# Fitting a nanobody to a pentapeptide repeat protein

How can a binder hold a surface that mixes aromatic rings with acidic side chains? Rings offer packing, but carboxylates are costly to bury without a polar partner. This is the problem posed by a largely β-strand site on a pentapeptide repeat-containing protein from Bacteroidetes bacterium HGW-Bacteroidetes-6.

Target sequence: MTTDFFSTITEAQNEGGSVNLSDKKFEDGSLENYQITDSYFERVEFFKMNFSAVAFVAVYFIDCQFIDCTFTDDCSFYKTEFHNCRLEKCRFNSGEFNKCEFYSIDFLINTCEKWSLDWSFFYSSDLRRNIFFDGSLKGTIFSECKMFGFKTERMSIDKDYLPKFDQIDMSEDGNSTDYGSSEEILSLICKID

Starting nanobody: EVQLVESGGGLVQAGGFLRLSCELRGSNLSLYYIAWFRQAPGKEREFVAGMHTYPIYKEFVKGRFTISRDNAKSTVYLQMSSLKPEDTAIYFCARSSDGFRDLYLGEADYWGRGTQVTVSS

The two are predicted to dock like this:
């Protein structure tokens, strides 16, 4: 018997609508047309979950995993934090991470289409082998990240708010300290000269 | 009036310990991101560690420094151990409502005046 995510979060909500969950695993389920606000998830695992038109507002994920998940129909993350999380082999289609912060995460082998990362912060994170189409990185900072195979196509560029890259390891094995300048990395990742 | 007040700096021998305190006055600490920065003479200010709900650390201090928060005392602490001469700097705390991105850029709402840490060899 699989644990249903919708019923779990609705049963766990306090009177303010906040959810605190830990030590849970959700597989092969979905959530649609829902907002999760001011909530904490610790050691929660999402496998093959489908999120459609879901908003995460001021949510904290600590030691969580999202594996083979999909996020569609304008899913959004706003002022949401990811600490020591893994997001792997996910599909992000039409949505955003807006003002989100990612600390020591594995964000690996994801496909992002029409997905914005604007005003976000990636710190000490592994971002290798992600593919982005028709997205945006406006004002986002990548610091101390591994970014080999971070590939983009048709990204929206705002010259007033270029992304910044600090101490980016572009090696395949993730063990190089030979960093390029922010301008060099910007040219490689966002394909501007 | 909102103020950040650092304390706990001083002179210590290499391998020693210090605990820095950053008290937030005039505001509710639980609402904010607090970070410690340091600045050695002739160098730029650099991020050391930050705290909101979960701590983050620069790699060069992991395992040696621990940041913690006491909301009842409106104070954030930086416990420093295994100190090295290269840790010698003025240590500042800073506050933001919008996350560590702004703090990383040096765009804090408020900065403390700093406390000197000197590590002798």
């Amino acid at each position: 018997m699989t644990t249903d995510f919708f019923s779990t979060i609705t049963e766990a909500q306090n009177e303010g609508g906040s959810v605190n969950l830990s030590d849970k695993k959700f597989e092969d389920g979905s959530l649609e047309n829902y907002q999760i606000t001011d909530s904490y998830f610790e050691r929660v695992e999402f496998f093959k979950m489908n999120f459609s038109a879901v908003a995460f507002v001021a949510v904290y994920f600590i030691d969580c995993q999202f594996i083979d998940c999909t996020f569609t129909d304008d899913c959004s993350f706003y002022k949401t934090e990811f600490h020591n999380c893994r997001l792997e082999k996910c599909r992000f289609n039409s949505g955003e991470f807006n003002k989100c912060e990612f600390y020591s995460i594995d964000f690996l082998i994801n496909t992002c289409e029409k997905w914005s990362l604007d005003w976000s912060f990636f710190y000490s994170s592994d971002l290798r082998r992600n593919i982005f189409f028709d997205g945006s990185l406006k004002g986002t900072i990548f610091s101390e990240c591994k970014m080999f195979g971070f590939k983009t196509e048709r990204m929206s560029i705002d010259k007033d708010y270029l992304p910044k890259f600090d101490q980016i390891d572009m090696s395949e094995d993730g063990n190089s300290t030979d960093y390029g300048s922010s301008e060099e990395i910007l040219s490689l990742i966002c394909k501007i000269d | 009036e909102v103020q950040l007040v650092e304390s706990g700096g001083g002179l210590v021998q290499a391998g020693g310990f210090l605990r820095l305190s950053c008290e937030l006055r005039g505001s509710n600490l639980s609402l904010y991101y607090i970070a410690w920065f340091r600045q050695a003479p002739g160098k730029e200010r650099e991020f050391v560690a930050g705290m909101h709900t979960y701590p983050i650390y620069k790699e060069f201090v992991k395992g040696r420094f621990t940041i913690s928060r006491d909301n009842a005392k409106s104070t954030v602490y930086l416990q420093m151990s295994s100190l090295k001469p290269e840790d010698t700097a003025i240590y500042f705390c800073a506050r933001s409502s919008d996350g560590f991105r702004d703090l990383y850029l040096g765009e804090a709402d408020y900065w403390g005046r700093g406390t000197q840490v000197t590590v002798s060899s």

Numbering runs sequentially along each chain, not by an antibody scheme. Every structure and binding effect here comes from computation rather than experiment.

The nanobody initially touches the target through CDR1 (Tyr33), CDR2 (positions 52 to 58) and CDR3 (98 to 105). Each mutant is built on the running best and compared with it, and a rejected mutant's substitutions are all dropped.

## G99D/L105I

What happens to predicted binding in the G99D/L105I mutant?

Result: It goes down. In CDR3, Gly99 only grazes the target's Glu101, whereas aspartate puts a negative charge beside it. Ile105 keeps leucine's packing on the target's Ile141. Repulsion is a plausible cause, though the binder's Phe100 also loses contact with the target's Tyr103.

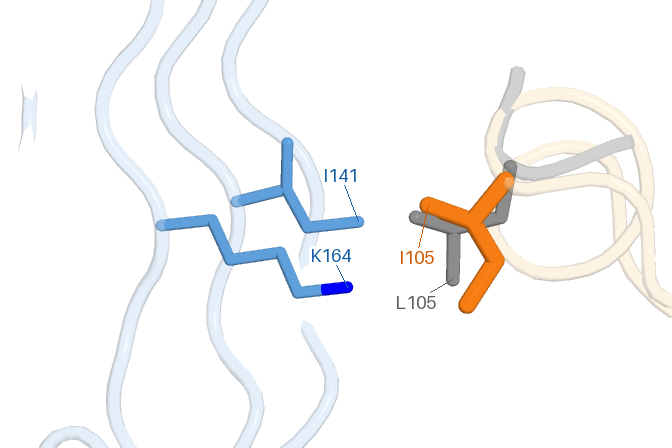
L105I near the target's Ile141 and Lys164, with the old side chain gray, the new one orange and target residues blue. Only one of the repeated predictions is pictured each time, with dashes for its possible hydrogen bonds; the text counts only contacts that most of the models share.

## K58M/G99H

Does K58M/G99H leave predicted affinity intact?

Result: No, it drops sharply, and no reliable binding pose emerges. Methionine cannot reproduce Lys58's salt bridge with the target's Glu144, and histidine adds bulk where glycine had no side chain. Either could be responsible.

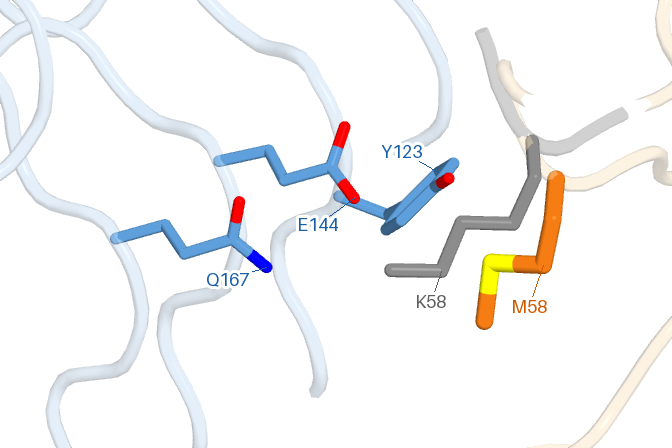
K58M near the target's Tyr123, Glu144 and Gln167.

## Y54F/Y57I/K58R

Does Y54F/Y57I/K58R improve or worsen modelled binding?

Result: It improves it, making this the running best. Arg58 bridges to both Glu144 and Asp166 of the target, where lysine reached only Glu144; its broad guanidinium group suits paired acids. It also packs on the target's Tyr123, which gains hydrogen bonds to the binder's backbone at 57 and 58. Phe54 keeps tyrosine's packing on the target's Ile62 and His83. No single substitution can claim the gain.

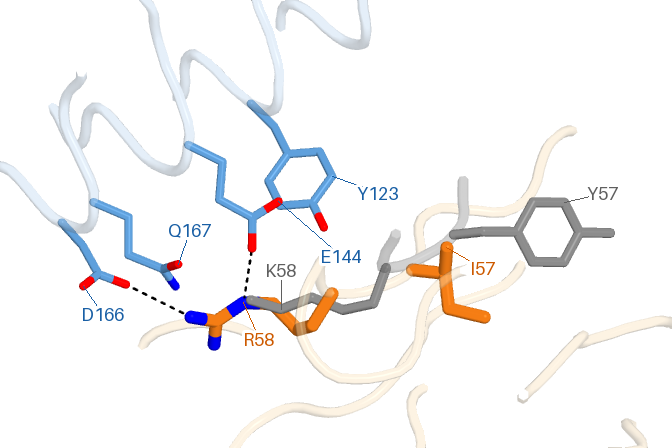
K58R and Y57I near the target's Tyr123, Glu144 and Asp166.

## Y33L/I57L/Y104L

Is Y33L/I57L/Y104L expected to increase affinity?

Result: No; a large decrease is expected, with no dependable pose. Leucine cannot supply the hydrogen bonds from Tyr33 to the target's Glu81, or from Tyr104 to its Ser143 and Asp166. Those losses may matter more than reshaping position 57, which bonds through its backbone.

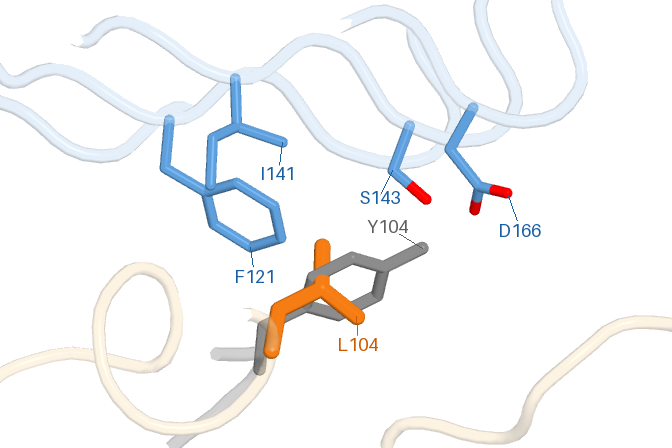
Y104L near the target's Phe121, Ile141, Ser143 and Asp166.

## I56A/R58N/F100W

Where does I56A/R58N/F100W land relative to the running best?

Result: Far below it, and the prediction settles on no clear pose. Alanine shortens a side chain that packed on the target's Tyr103 and Tyr123, and asparagine removes Arg58's charge. Tryptophan may also be too large for Phe100's place against the target's Tyr103 and Phe121.

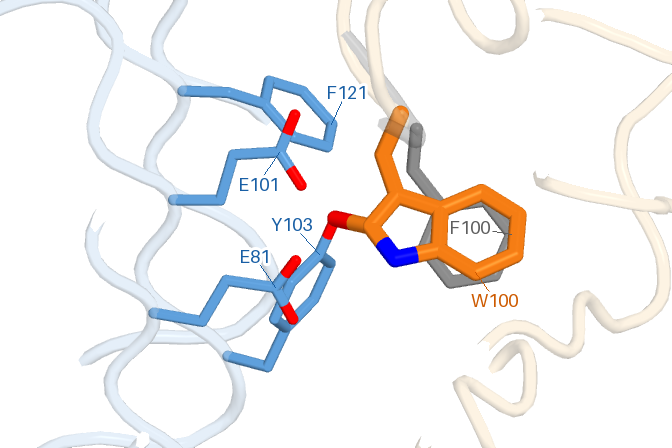
F100W near the target's Glu101, Tyr103 and Phe121.

## R58H

What happens to binding in the R58H mutant?

Result: It is predicted to fall. Histidine hydrogen-bonds to the target's Glu144 but loses arginine's salt bridges and its contacts with the target's Tyr123. This lone substitution suggests that position 58 needs reach and positive charge.

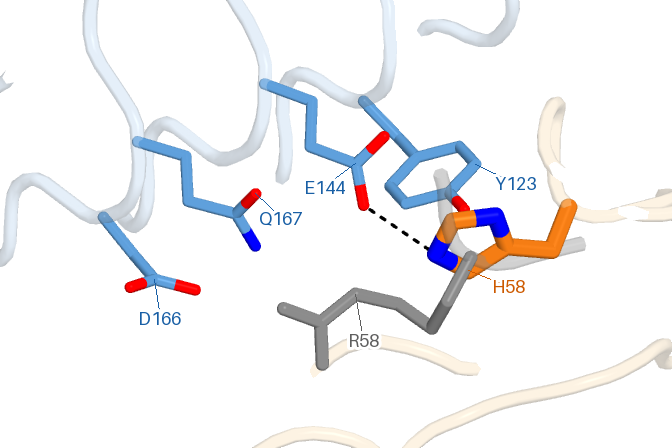
R58H near the target's Tyr123, Glu144 and Asp166.

## E59V/F100L

Does E59V/F100L preserve computed affinity?

Result: No, it falls steeply, leaving no trustworthy pose. Valine removes Glu59's negative charge from beside the target's Glu144, which should be welcome. Suspicion therefore leans toward losing the Phe100 ring, though this pair cannot settle the matter.

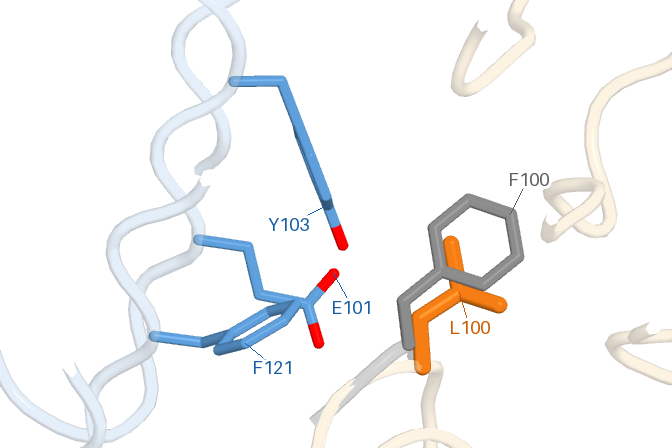
F100L near the target's Glu101, Tyr103 and Phe121.

## F54Y/P55T/D102A

Does F54Y/P55T/D102A strengthen or weaken predicted binding?

Result: It strengthens it, and all three substitutions carry forward. The restored Tyr54 leaves the target's Ile62, packs on its His83, Tyr103 and Tyr123, and hydrogen-bonds to its Ser104. The binder's framework Lys62 gains a salt bridge with the target's Glu144. Positions 55 and 102 make no lasting contact before or after. Since the original Tyr54 sat differently, replacing the neighboring proline may let the loop resettle.

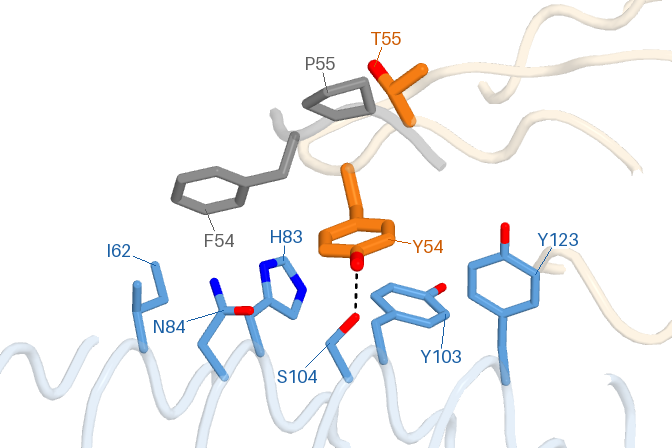
F54Y and P55T near the target's His83, Tyr103, Ser104 and Tyr123.

## Y33H/I56L

Is Y33H/I56L expected to raise affinity?

Result: No; a large drop is expected. His33 loses tyrosine's hydrogen bond to the target's Glu81. Leu56 trades the target's Phe121 for its Tyr103, while the binder's Tyr54 loses its hold on Tyr103, Ser104 and Tyr123. Leucine's different branching may displace that nearby ring.

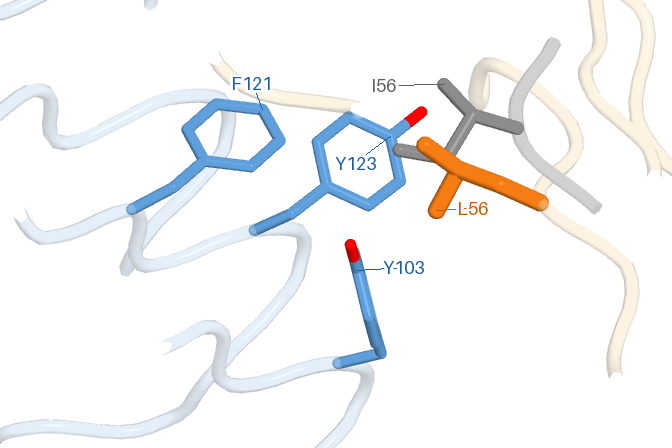
I56L near the target's Tyr103, Phe121 and Tyr123.

## Y54R/F100P/L105V

Where does Y54R/F100P/L105V land against the running best?

Result: Far below it in the prediction, without a credible pose. Two packing rings disappear, and proline lacks a backbone NH at a position whose backbone bonded to the target's Glu101. Valine also shortens Leu105, which lay against the target's Ile141 and Lys164. The damage cannot be apportioned.

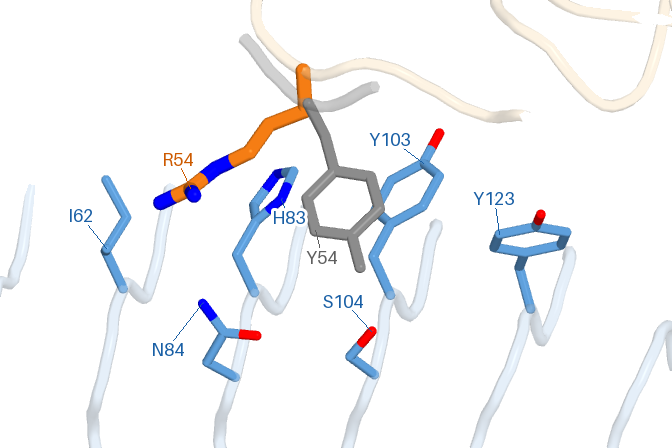
Y54R near the target's His83, Tyr103, Ser104 and Tyr123.

## H52R

What happens to binding with H52R?

Result: It likely goes up, and this mutant becomes the running best. His52 in CDR2 only brushes the target's Tyr60 and Glu81. Arginine packs against and hydrogen-bonds to Tyr60, and forms a salt bridge with Glu81. A long, cationic side chain appears to satisfy ring and acid together.

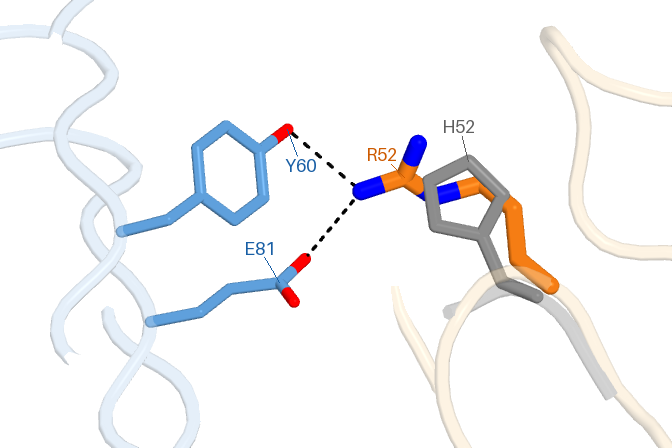
H52R near the target's Tyr60 and Glu81.

## Y54F/Y104I

Does Y54F/Y104I leave modelled affinity intact?

Result: No, it drops greatly. Phe54 still packs on the target's His83 and Tyr103 but loses its Tyr123 and the hydrogen bond to its Ser104. Ile104 keeps the target's Phe121 but loses its Ser143. Both substitutions remove a hydroxyl, suggesting that hydrophobic contact alone is insufficient.

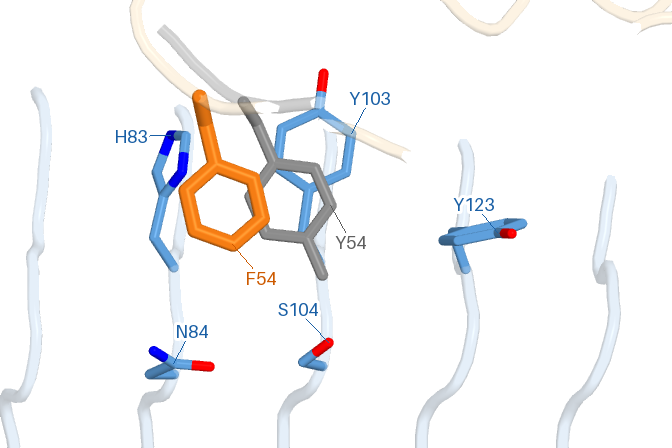
Y54F near the target's His83, Tyr103, Ser104 and Tyr123.

## Y54I/E59N/Y104T

Does Y54I/E59N/Y104T help or harm predicted binding?

Result: It harms it severely. Asn59 replaces a repulsive charge with hydrogen bonds to the target's Glu144 and Gln167. However, Ile54 loses the target's Ser104 and Tyr123, and Thr104 loses its Ser143. Threonine has a hydroxyl, but probably lacks the length to deliver it.

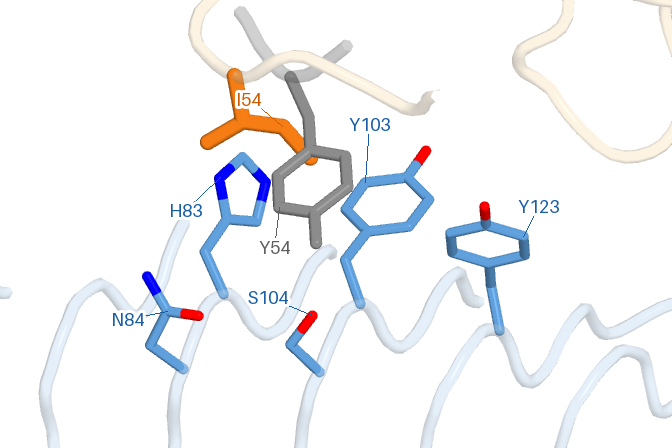
Y54I near the target's His83, Tyr103, Ser104 and Tyr123.

## F100L

Is F100L alone expected to increase affinity?

Result: No; a large decrease is expected. Leucine retains both the backbone hydrogen bond to the target's Glu101 and the packing on its Tyr103 and Phe121, so these contacts do not explain the loss. A flat ring may fit those aromatics better. Contacts also shift in CDR2, where Tyr54 leaves the target's Tyr123.

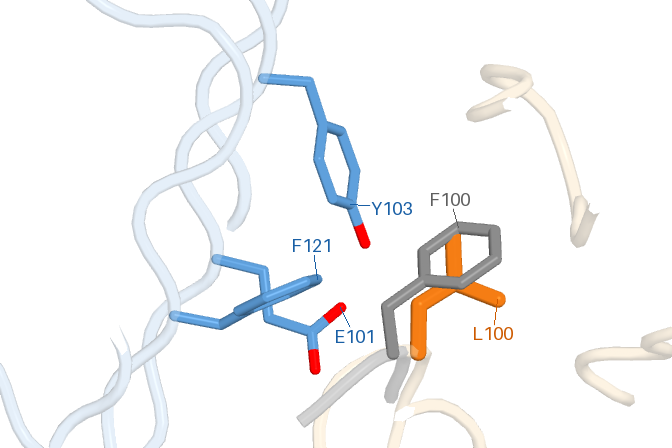
F100L beside the target's Glu101, Tyr103 and Phe121.

## I56V

Where does I56V land relative to the running best?

Result: Far below it in predicted binding. One carbon smaller, valine still touches the target's Tyr123 but no longer its Phe121. Hydrogen bonds also vanish from the binder's Tyr54 to the target's Ser104, and from the binder's Arg101 backbone to the target's Glu101. Ile56 seems to help seat both loops.

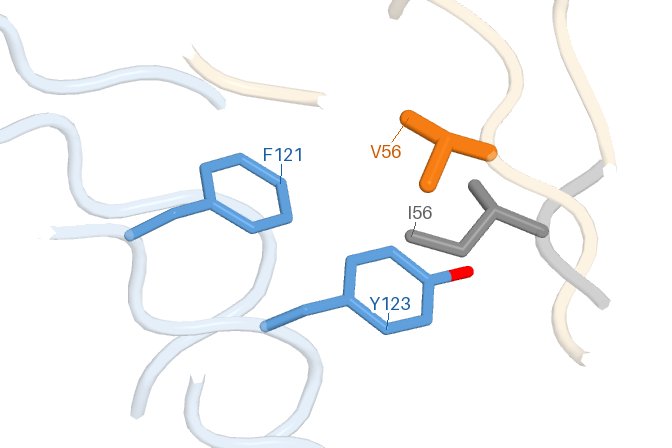
I56V near the target's Phe121 and Tyr123.

## Y33H/E59H

What happens to predicted binding in the Y33H/E59H mutant?

Result: It goes up, and both substitutions are kept. His59 preserves packing on the target's Gln167 while removing the like charge near its Glu144, a plausible source of the gain. His33 gives up the hydrogen bond to the target's Glu81, which the binder's Arg52 still engages. Tolerance of His33 here points toward Leu56 in the earlier Y33H/I56L loss, although that mutant lacked Arg52.

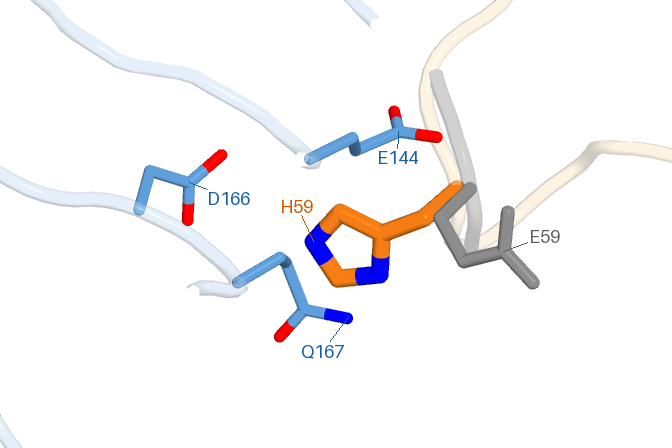
E59H near the target's Glu144, Asp166 and Gln167.

## R52F/Y54R/R101Y

Does R52F/Y54R/R101Y preserve predicted affinity?

Result: No, it drops heavily, and the pose shifts. Phe52 abandons the target's Tyr60 and Glu81 for its His83 and Tyr103. Arg54 loses tyrosine's contacts and only skims the target's Ile62. Tyr101 keeps much of arginine's hold, including the target's Trp119, Gly139 and Ile141, so the CDR2 substitutions look the likelier cause.

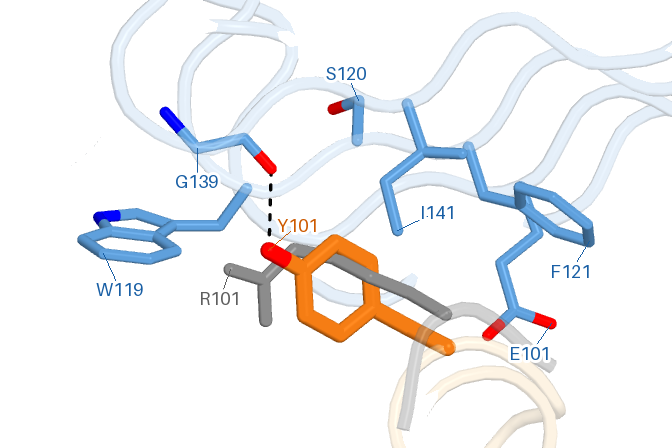
R101Y near the target's Glu101, Trp119, Gly139 and Ile141.

## I56T/F100T

Does I56T/F100T improve or worsen computed binding?

Result: It worsens it greatly, and no convincing pose remains. Both original side chains pack on the target's Phe121 and neighboring tyrosines. Small, polar threonines probably cover these rings poorly, consistent with the losses from I56V and F100L.

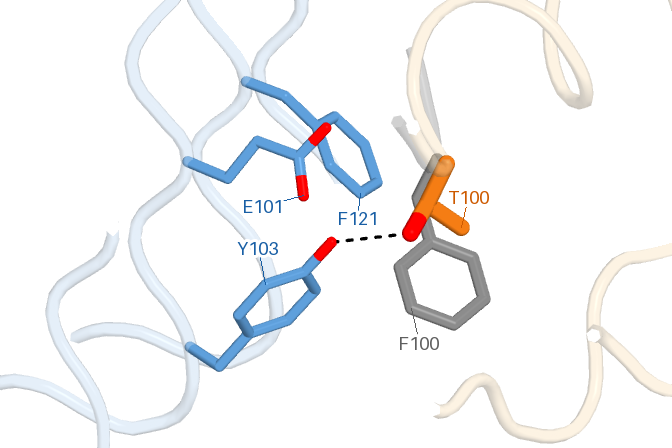
F100T near the target's Glu101, Tyr103 and Phe121.

## What this target wants from a binder

The best design overall carries Y33H/H52R/P55T/Y57I/K58R/E59H/D102A. It is predicted to bind far better than the start, with a confidently modelled interface.

Final nanobody: EVQLVESGGGLVQAGGFLRLSCELRGSNLSLYHIAWFRQAPGKEREFVAGMRTYTIIRHFVKGRFTISRDNAKSTVYLQMSSLKPEDTAIYFCARSSDGFRALYLGEADYWGRGTQVTVSS

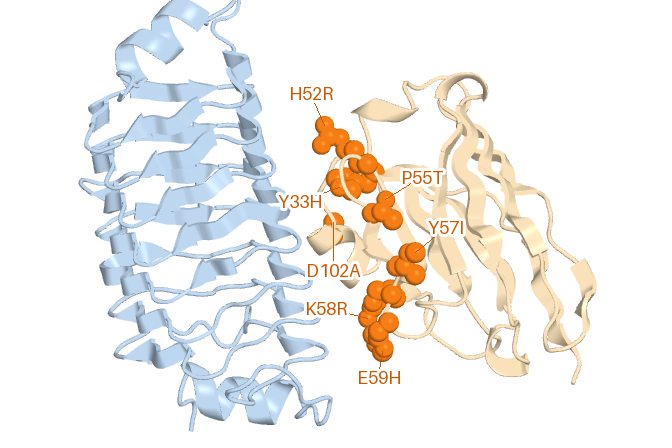
The final complex, with the target pale blue, the binder pale orange and side chains that differ from the start as orange spheres.

The predictions favor closely fitted hydrophobic side chains on the target's central rings: Ile56 against Phe121 and Tyr123, and Phe100 against Tyr103 and Phe121. They also favor positive charges beside its acids: the binder's Arg52 pairs with Glu81, Arg58 with Asp166, and Lys62 with Glu144. Single substitutions support the choices at 52, 56, 58 and 100.

Combined substitutions give weaker support for tyrosines at binder positions 54 and 104, which pack while hydrogen-bonding to the target's Ser104 and Ser143, respectively. The binder's Arg101 and Leu105 add packing around the target's Ile141, though neither is tested alone.

The predictions argue against shrinking position 56, replacing the ring at 100, or losing both tyrosine hydroxyls. More tentatively, they disfavor acids at binder positions 59 and 99, next to the target's own carboxylates.